Researcher: The nanobody covers a mostly helical patch, where methionines lie beside basic side chains, on an HPr domain-containing protein from Anaerovibrio.

The target sequence: MQELNLKVLNKPGLHARPAKELVKFNKGIESDVVIKFNGKSANIKSMMAVMALGAKQDAEVTVTIEGPDEADVAKAVTEMFANGFGFPDEL

The starting nanobody: QLQLVESGGGLVQAGGSMRLSCAASGSITDYIMGWHRQAPGKQRELVAAILDGVTDDDDSVKGRFTISRDNTKNTVYLQMNSLKVEDTAVYYCARSDGGGDLKWDYWGQGTQVTVSS

Predicted complex (target, then binder):
């Protein structure tokens, strides 16, 4: 199991666009990826759950990753958070 | 102001199917669209959502309801299969402008779906 502590950089937070990208990313992996914030948990397979976390800009979230590809997934997730999920205009 | 108009509701027997439509007066392309329902005496609940071909649905309707949309017609659909009496509710179409919190900014008037045994 990998455990990451990451910061939400996007000005609108973990809104619709990052949530959608996480769902798309989930389709290409075998590990379970769960984001935890403020006592709530969201598996990244659900964009409704991710958005419901309420993680705004600068929120610090815990991401847990467990599965056969967890090391590669952890690297990819770190990069996704760091580059604003591919939306540099939101940084 | 965006207007959302639901249609397609009515009376249906348990085990049956029904398709709801939601016509938007403006673009839905870059927005989250969702179907909600409110049963008598219960809180309104989100049952399905769509953004850019990515869909999600609530566990209570998993595998039975399918949300879709036609961006050229600014229309959102909810295909409901294997209907149960507990699916009886007013169904609302909504649009979220995609803020950090999941927030539904525009709502339709609702369409009644009644499932009889």
């Amino acid at each position: 199991m990998q455990e990451l502590n990451l910061k939400v950089l996007n000005k609108p937070g973990l809104h619709a666009r990052p949530a959608k990208e996480l769902v798309k990313f989930n389709k290409g992996i075998e590990s379970d990826v769960v984001i935890k914030f403020n006592g709530k948990s969201a598996n990244i397979k659900s964009m409704m759950a991710v958005m419901a976390l309420g993680a705004k800009q600068d929120a610090e979230v815990t991401v847990t990753i467990e599965g056969p590809d967890e090391a590669d997934v952890a690297k990819a997730v770190t990069e996704m958070f760091a580059n604003g999920f591919g939306f540099p205009d939101e940084l | 102001q965006l207007q959302l108009v639901e249609s397609g509701g009515g009376l249906v027997q348990a085990g049956g199917s029904m398709r709801l439509s939601c016509a938007a007066s403006g673009s839905i392309t870059d927005y989250i669209m969702g179907w909600h329902r409110q049963a008598p005496g219960k809180q309104r609940e989100l049952v399905a959502a769509i953004l850019d071909g990515v869909t999600d649905d609530d566990d209570s309707v998993k595998g039975r309801f399918t949300i879709s949309r036609d961006n050229t017609k600014n229309t959102v659909y909810l295909q409901m299969n294997s209907l149960k009496v507990e699916d009886t509710a007013v169904y609302y179409c909504a649009r979220s402008d995609g803020g950090g919190d999941l927030k539904w900014d525009y709502w339709g008037q609702g369409t009644q779906v009644t499932v009889s045994s």

Modeller: All structures and binding effects here are computed predictions, not measurements. Numbering is sequential along each chain, not by an antibody scheme. Each design builds on, and is compared with, the best so far, called the reference.

Researcher: What does aspartate 57 to tyrosine do? That CDR2 aspartate only grazes target Met48.

Modeller: The design ranks about the same, so the reference stays. Tyr57 also just brushes Met48, suggesting a peripheral position.

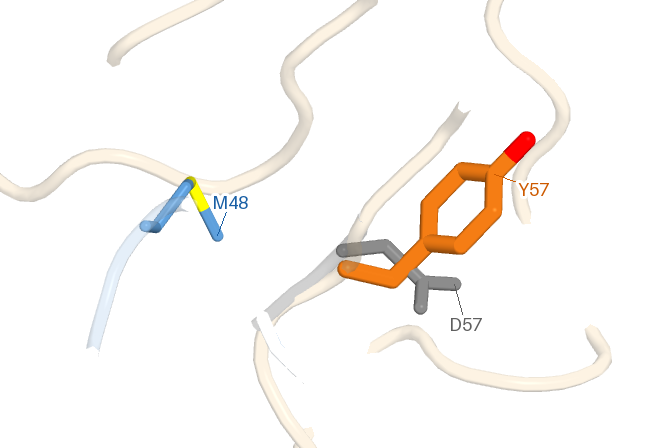
Aspartate 57 to tyrosine beside target Met48, with the old side chain gray, the new one orange and target residues blue. The close-ups each come from a single predicted structure, whose polar contacts are dashed; the discussion ignores those that don't recur across predictions.

Researcher: In CDR3, Asp101 forms a salt bridge with target Lys56. What about aspartate 101 to tyrosine?

Modeller: Predicted affinity is essentially unchanged, and the swap is dropped. Tyr101 rests against Lys56, perhaps trading charge pairing for packing of similar value.

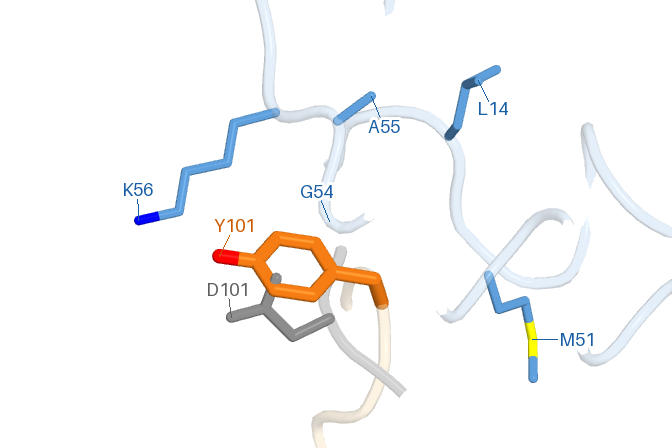
Aspartate 101 to tyrosine, with target Met51, Gly54 and Lys56.

Researcher: And glycine 100 to tryptophan? This CDR3 glycine shares a backbone hydrogen bond with target Pro12.

Modeller: It ranks about level, leaving the reference in place. Trp100 lies against target Pro12 and Lys56, but binder Gly98 loses its hydrogen bond to target His15, and binder Asp101 its salt bridge. Gains and losses may cancel.

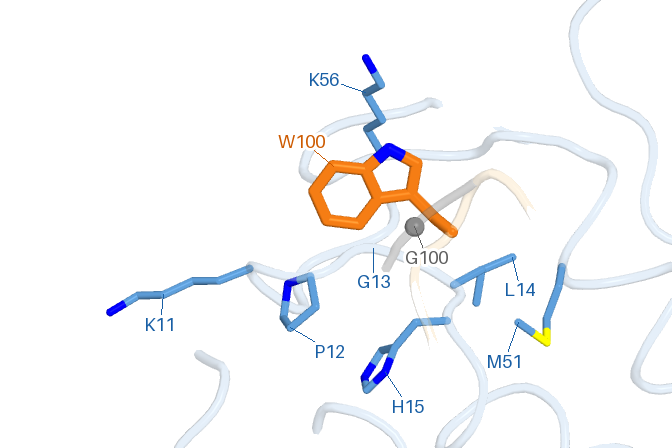
Glycine 100 to tryptophan, with target Pro12, His15 and Lys56.

Researcher: Asp52 in CDR2 sits against target Lys20 and forms a salt bridge with it. How does aspartate 52 to asparagine fare?

Modeller: It ranks far worse and is discarded, with no reliable bound arrangement emerging. Asparagine is similar in size but neutral, so the charge pairing probably matters.

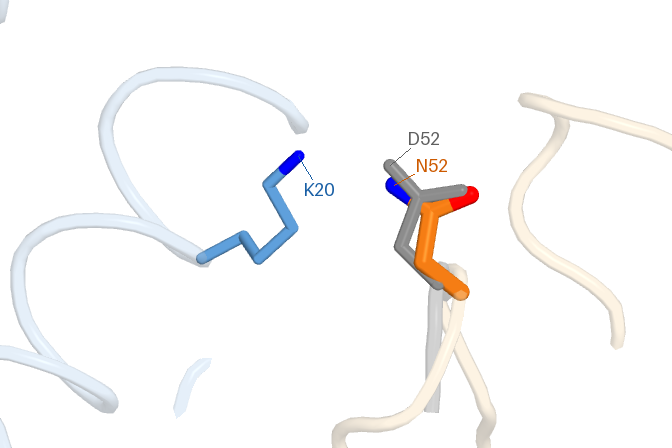
Aspartate 52 to asparagine, overlaid on the reference pose beside target Lys20.

Researcher: Take isoleucine 32 to valine with leucine 102 to valine. Ile32 in CDR1 contacts target Ala16 and Met51, and Leu102 in CDR3 touches the same methionine.

Modeller: The predicted effect is positive, and both swaps enter the reference. Val32 keeps Met51, while Val102 meets target Met48, Met51 and Ala52, although binder Asp101 loses its salt bridge. Smaller nonpolar side chains may fit this helix more closely, but neither swap can be credited alone.

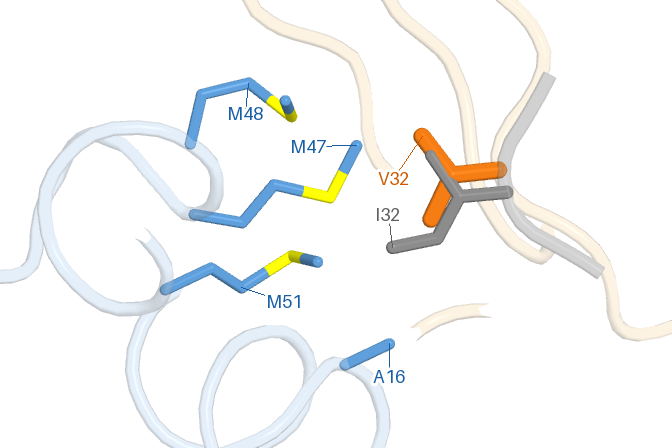
Isoleucine 32 to valine, with target Ala16, Met47, Met48 and Met51.

Researcher: What about leucine 51 to histidine plus aspartate 56 to phenylalanine, both in CDR2? Leu51 touches target Ala16, Lys20 and Met47. Asp56 nestles against target Ser46 and Met48, hydrogen bonding to the serine and the methionine's backbone.

Modeller: The pair ranks far lower and is dropped. The nanobody cannot be placed with confidence. Phenylalanine cannot make those hydrogen bonds, and histidine brings polarity to a largely nonpolar contact, so either could be responsible.

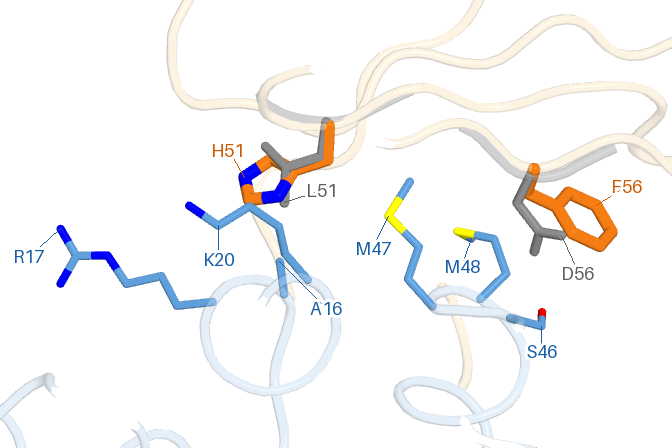
Leucine 51 to histidine and aspartate 56 to phenylalanine, overlaid on the reference pose near target Ala16, Lys20, Ser46 and Met48.

Researcher: And aspartate 56 to tyrosine alone, at that same contact with target Ser46 and Met48?

Modeller: It is predicted to weaken binding greatly, so Asp56 stays. No dependable complex emerges. A small carboxylate suits hydrogen bond donors at the start of a helix, and a bulky ring probably cannot stand in for it.

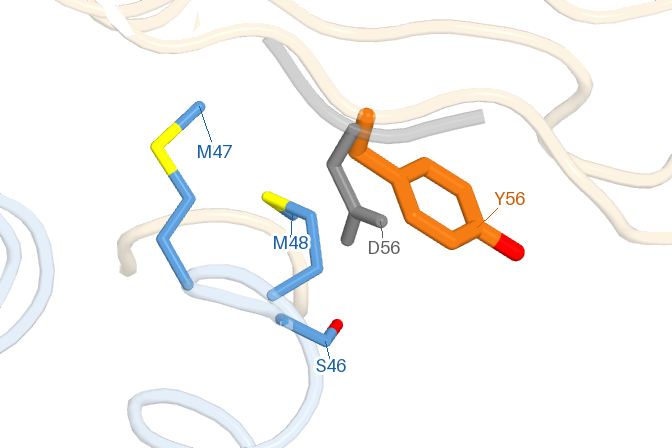
Aspartate 56 to tyrosine, superimposed on the reference pose with target Ser46, Met47 and Met48.

Researcher: Binder Gly100 now only skims target His15 and Met51. What happens with glycine 100 to methionine?

Modeller: Predicted affinity increases sharply, making this the reference. Met100 contacts two target loops, Pro12 through His15 and Gly54 through Lys56. Its flexible side chain likely fills space that glycine leaves empty. Rigid tryptophan may fit less well, though that swap belongs to an earlier reference.

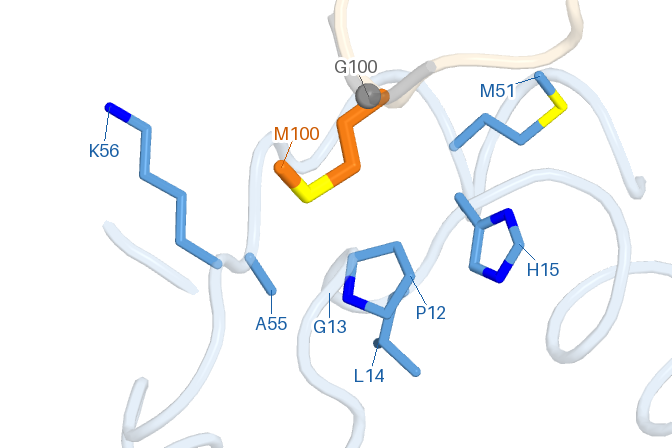
Glycine 100 to methionine, with target Pro12, Gly13, Leu14, His15, Ala55 and Lys56.

Researcher: Consider glycine 98 to leucine with valine 102 to isoleucine. In CDR3, Gly98 shares a backbone hydrogen bond with target Ala16, and Val102 touches target Met48 and Met51.

Modeller: That design ranks much worse, and neither swap is kept. Leu98 merely grazes target Pro12 and His15, Ile102 shifts to target Ala52, and binder Trp104 leaves Met48. Binder Val54 and Asp56 gain contacts with target Met47, apparently too little to compensate. The added bulk may displace CDR3.

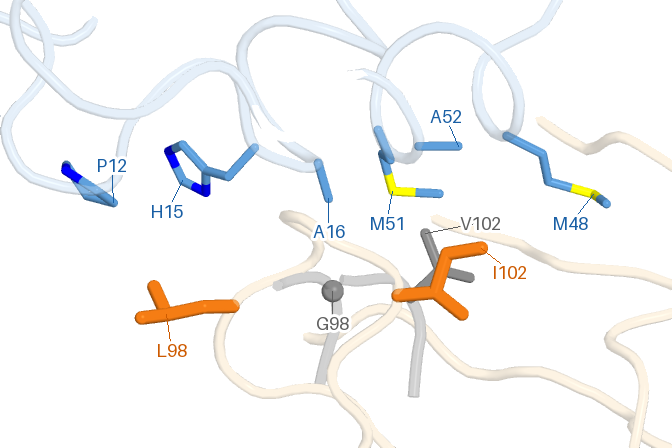
Glycine 98 to leucine and valine 102 to isoleucine, with target His15, Ala16, Met48 and Ala52.

Researcher: How about aspartate 56 to threonine, where the aspartate bonds to target Ser46 and the Met48 backbone?

Modeller: The predicted effect is strongly negative, so the reference stands. Thr56 lacks both bonds and touches target Val23 instead. Being small and polar seems insufficient, and the site likely needs aspartate's charge or geometry.

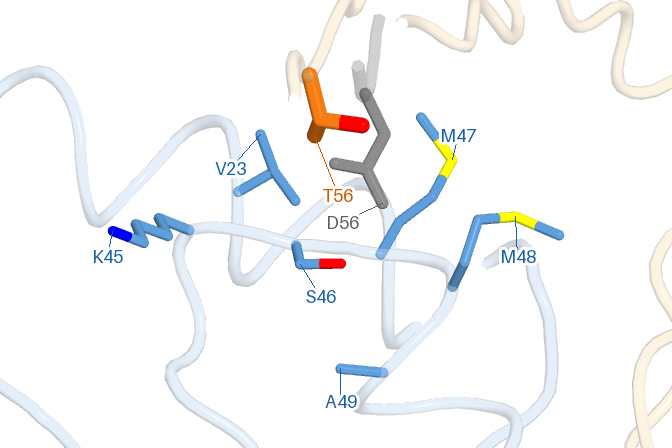
Aspartate 56 to threonine, with target Val23, Ser46 and Met48.

Researcher: Binder Leu51 rests on target Ala16, Lys20 and Met47. What does leucine 51 to phenylalanine give?

Modeller: It ranks higher and becomes the reference. Phe51 keeps those partners and adds target Arg17. Elsewhere, binder Asp101 gains a backbone hydrogen bond with target Met51, while binder Met100 loses target Leu14. The flat ring plausibly covers more of the nonpolar stems of the arginine and lysine.

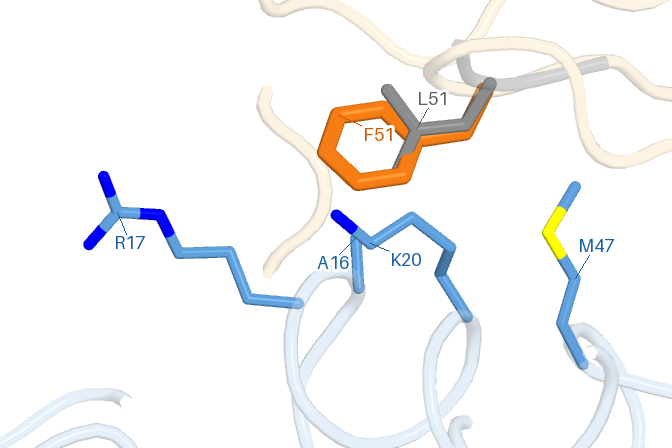
Leucine 51 to phenylalanine, with target Ala16, Arg17, Lys20 and Met47.

Researcher: And phenylalanine 51 to glutamine, replacing the ring against target Ala16, Arg17, Lys20 and Met47?

Modeller: Predicted affinity decreases steeply, so Phe51 stays. The binding mode becomes uncertain, presumably because a flexible, polar amide cannot supply the same nonpolar surface.

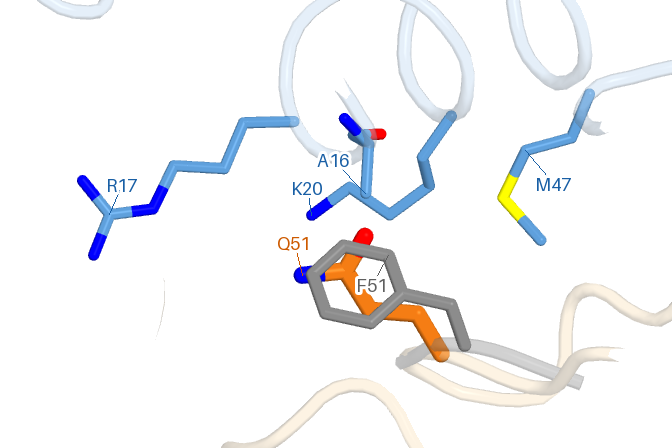
Phenylalanine 51 to glutamine, overlaid on the reference pose with target Ala16, Arg17, Lys20 and Met47.

Researcher: What of glycine 98 to leucine with aspartate 101 to histidine? The old residues make backbone hydrogen bonds with target Ala16 and Met51, respectively.

Modeller: The design ranks lower and is set aside. Both bonds give way to glancing contacts. Binder Val102 and Trp104 lose target Met48, and binder Val54 loses target Lys24, though binder Asp56 gains a bond to the target's Met47 backbone. Both designs containing Leu98 rank worse, hinting that the loop needs glycine's small size or flexibility, but neither isolates that swap.

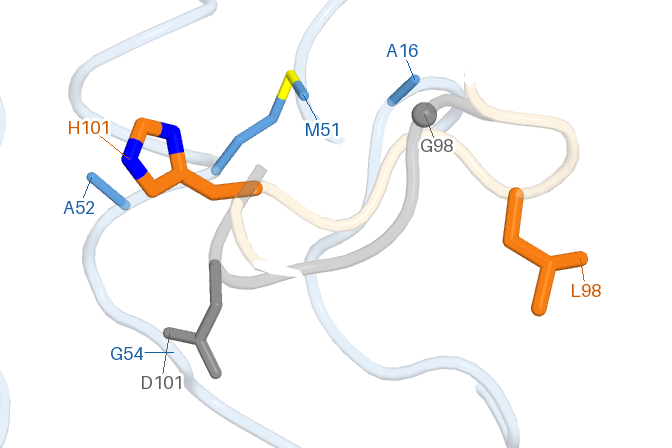
Glycine 98 to leucine and aspartate 101 to histidine, with target Ala16, Met51, Ala52 and Gly54.

Researcher: Suppose isoleucine 50 to serine accompanies aspartate 101 to methionine. Ile50 in CDR2 hardly reaches target Met47, and Asp101 has its backbone bond to target Met51.

Modeller: The ranking is about the same, and the reference holds. Ser50 remains marginal, while Met101 keeps the bond and touches target Gly54. A bond made through the backbone may explain why the side chain can vary.

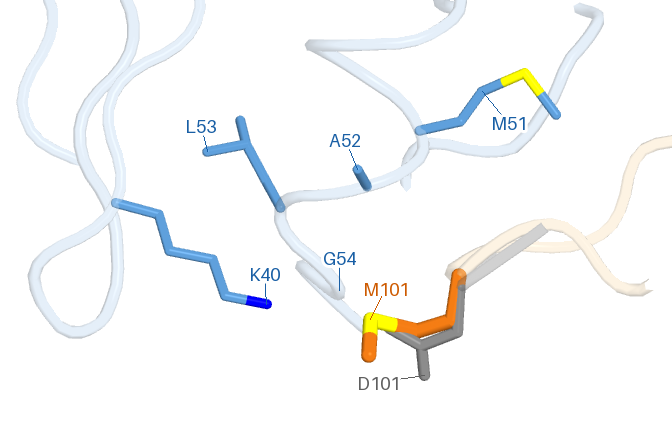
Aspartate 101 to methionine, with target Met51, Ala52 and Gly54.

Researcher: And glycine 99 to glutamine with valine 102 to phenylalanine? In CDR3, Gly99 brushes target His15 and Met51, while Val102 sits against target Met48 and Met51.

Modeller: Together they are predicted to weaken binding substantially, and both are dropped. Gln99 finds no stable partner, and Phe102 retains only Met51. Binder Asp101 loses its backbone bond, and binder Val54 and Trp104 lose target Lys24 and Met48, respectively. Crowding by either larger residue could explain this.

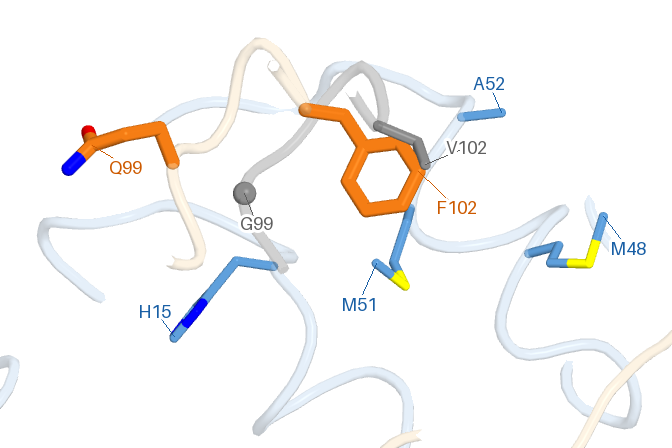
Glycine 99 to glutamine and valine 102 to phenylalanine, with target His15, Met48, Met51 and Ala52.

Researcher: How does phenylalanine 51 to tryptophan fare, given that Phe51 covers target Ala16, Arg17, Lys20 and Met47?

Modeller: It ranks far worse, so phenylalanine remains. Trp51 has the same partners, and binder Val54 loses target Lys24. These contacts do not explain so large a drop.

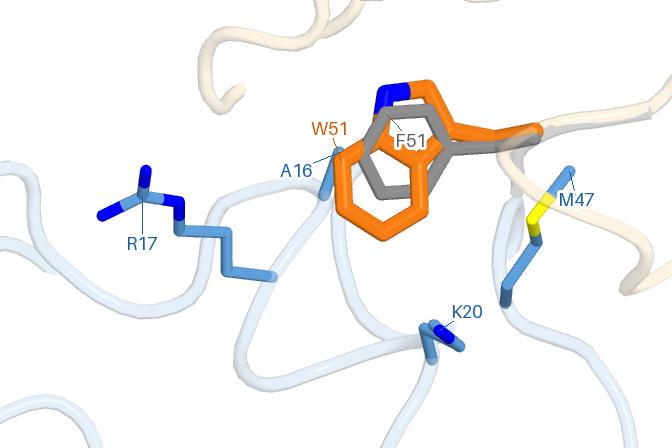
Phenylalanine 51 to tryptophan, with target Ala16, Arg17, Lys20 and Met47.

Researcher: Which design is best overall?

Modeller: The one combining isoleucine 32 to valine, leucine 51 to phenylalanine, glycine 100 to methionine and leucine 102 to valine. It ranks far better than the start, and its interface is predicted with confidence.

Its sequence: QLQLVESGGGLVQAGGSMRLSCAASGSITDYVMGWHRQAPGKQRELVAAIFDGVTDDDDSVKGRFTISRDNTKNTVYLQMNSLKVEDTAVYYCARSDGGMDVKWDYWGQGTQVTVSS

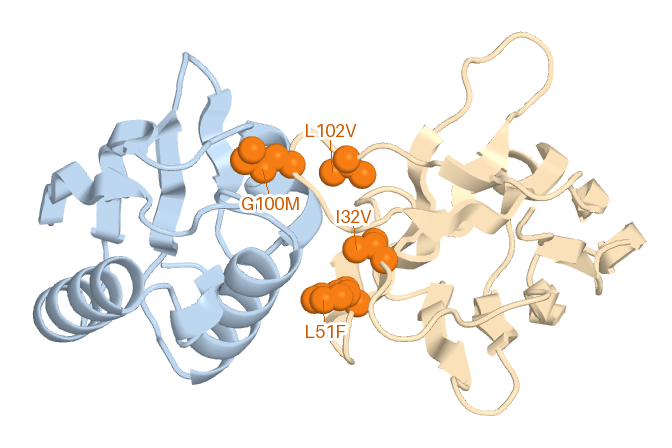
The whole final complex, with the target pale blue, the binder pale orange and side chains that differ from the start as orange spheres.

Researcher: What does this target want from a binder?

Modeller: The predictions favor two aspartates in CDR2: Asp52 pairing with target Lys20, and Asp56 hydrogen bonding to target Ser46 and the Met48 backbone. Nearby, they favor binder Phe51 against target Ala16, Arg17, Lys20 and Met47, with binder Val54 extending the nonpolar contact.

In CDR3, they favor a flexible methionine at 100 between the target loops, and backbone bonds from binder Gly98 and Asp101 to target Ala16 and Met51. The compact valines at binder positions 32 and 102, supported as a pair, join binder Leu46, Ala49 and Trp104 around target Met48.

Binder positions 50, 57 and 101 appear to tolerate some change, without gain. The predictions argue against replacing Asp52 or Asp56, placing glutamine or tryptophan at binder position 51, and adding bulk at 98, 99 or 102, although that last warning rests only on paired swaps.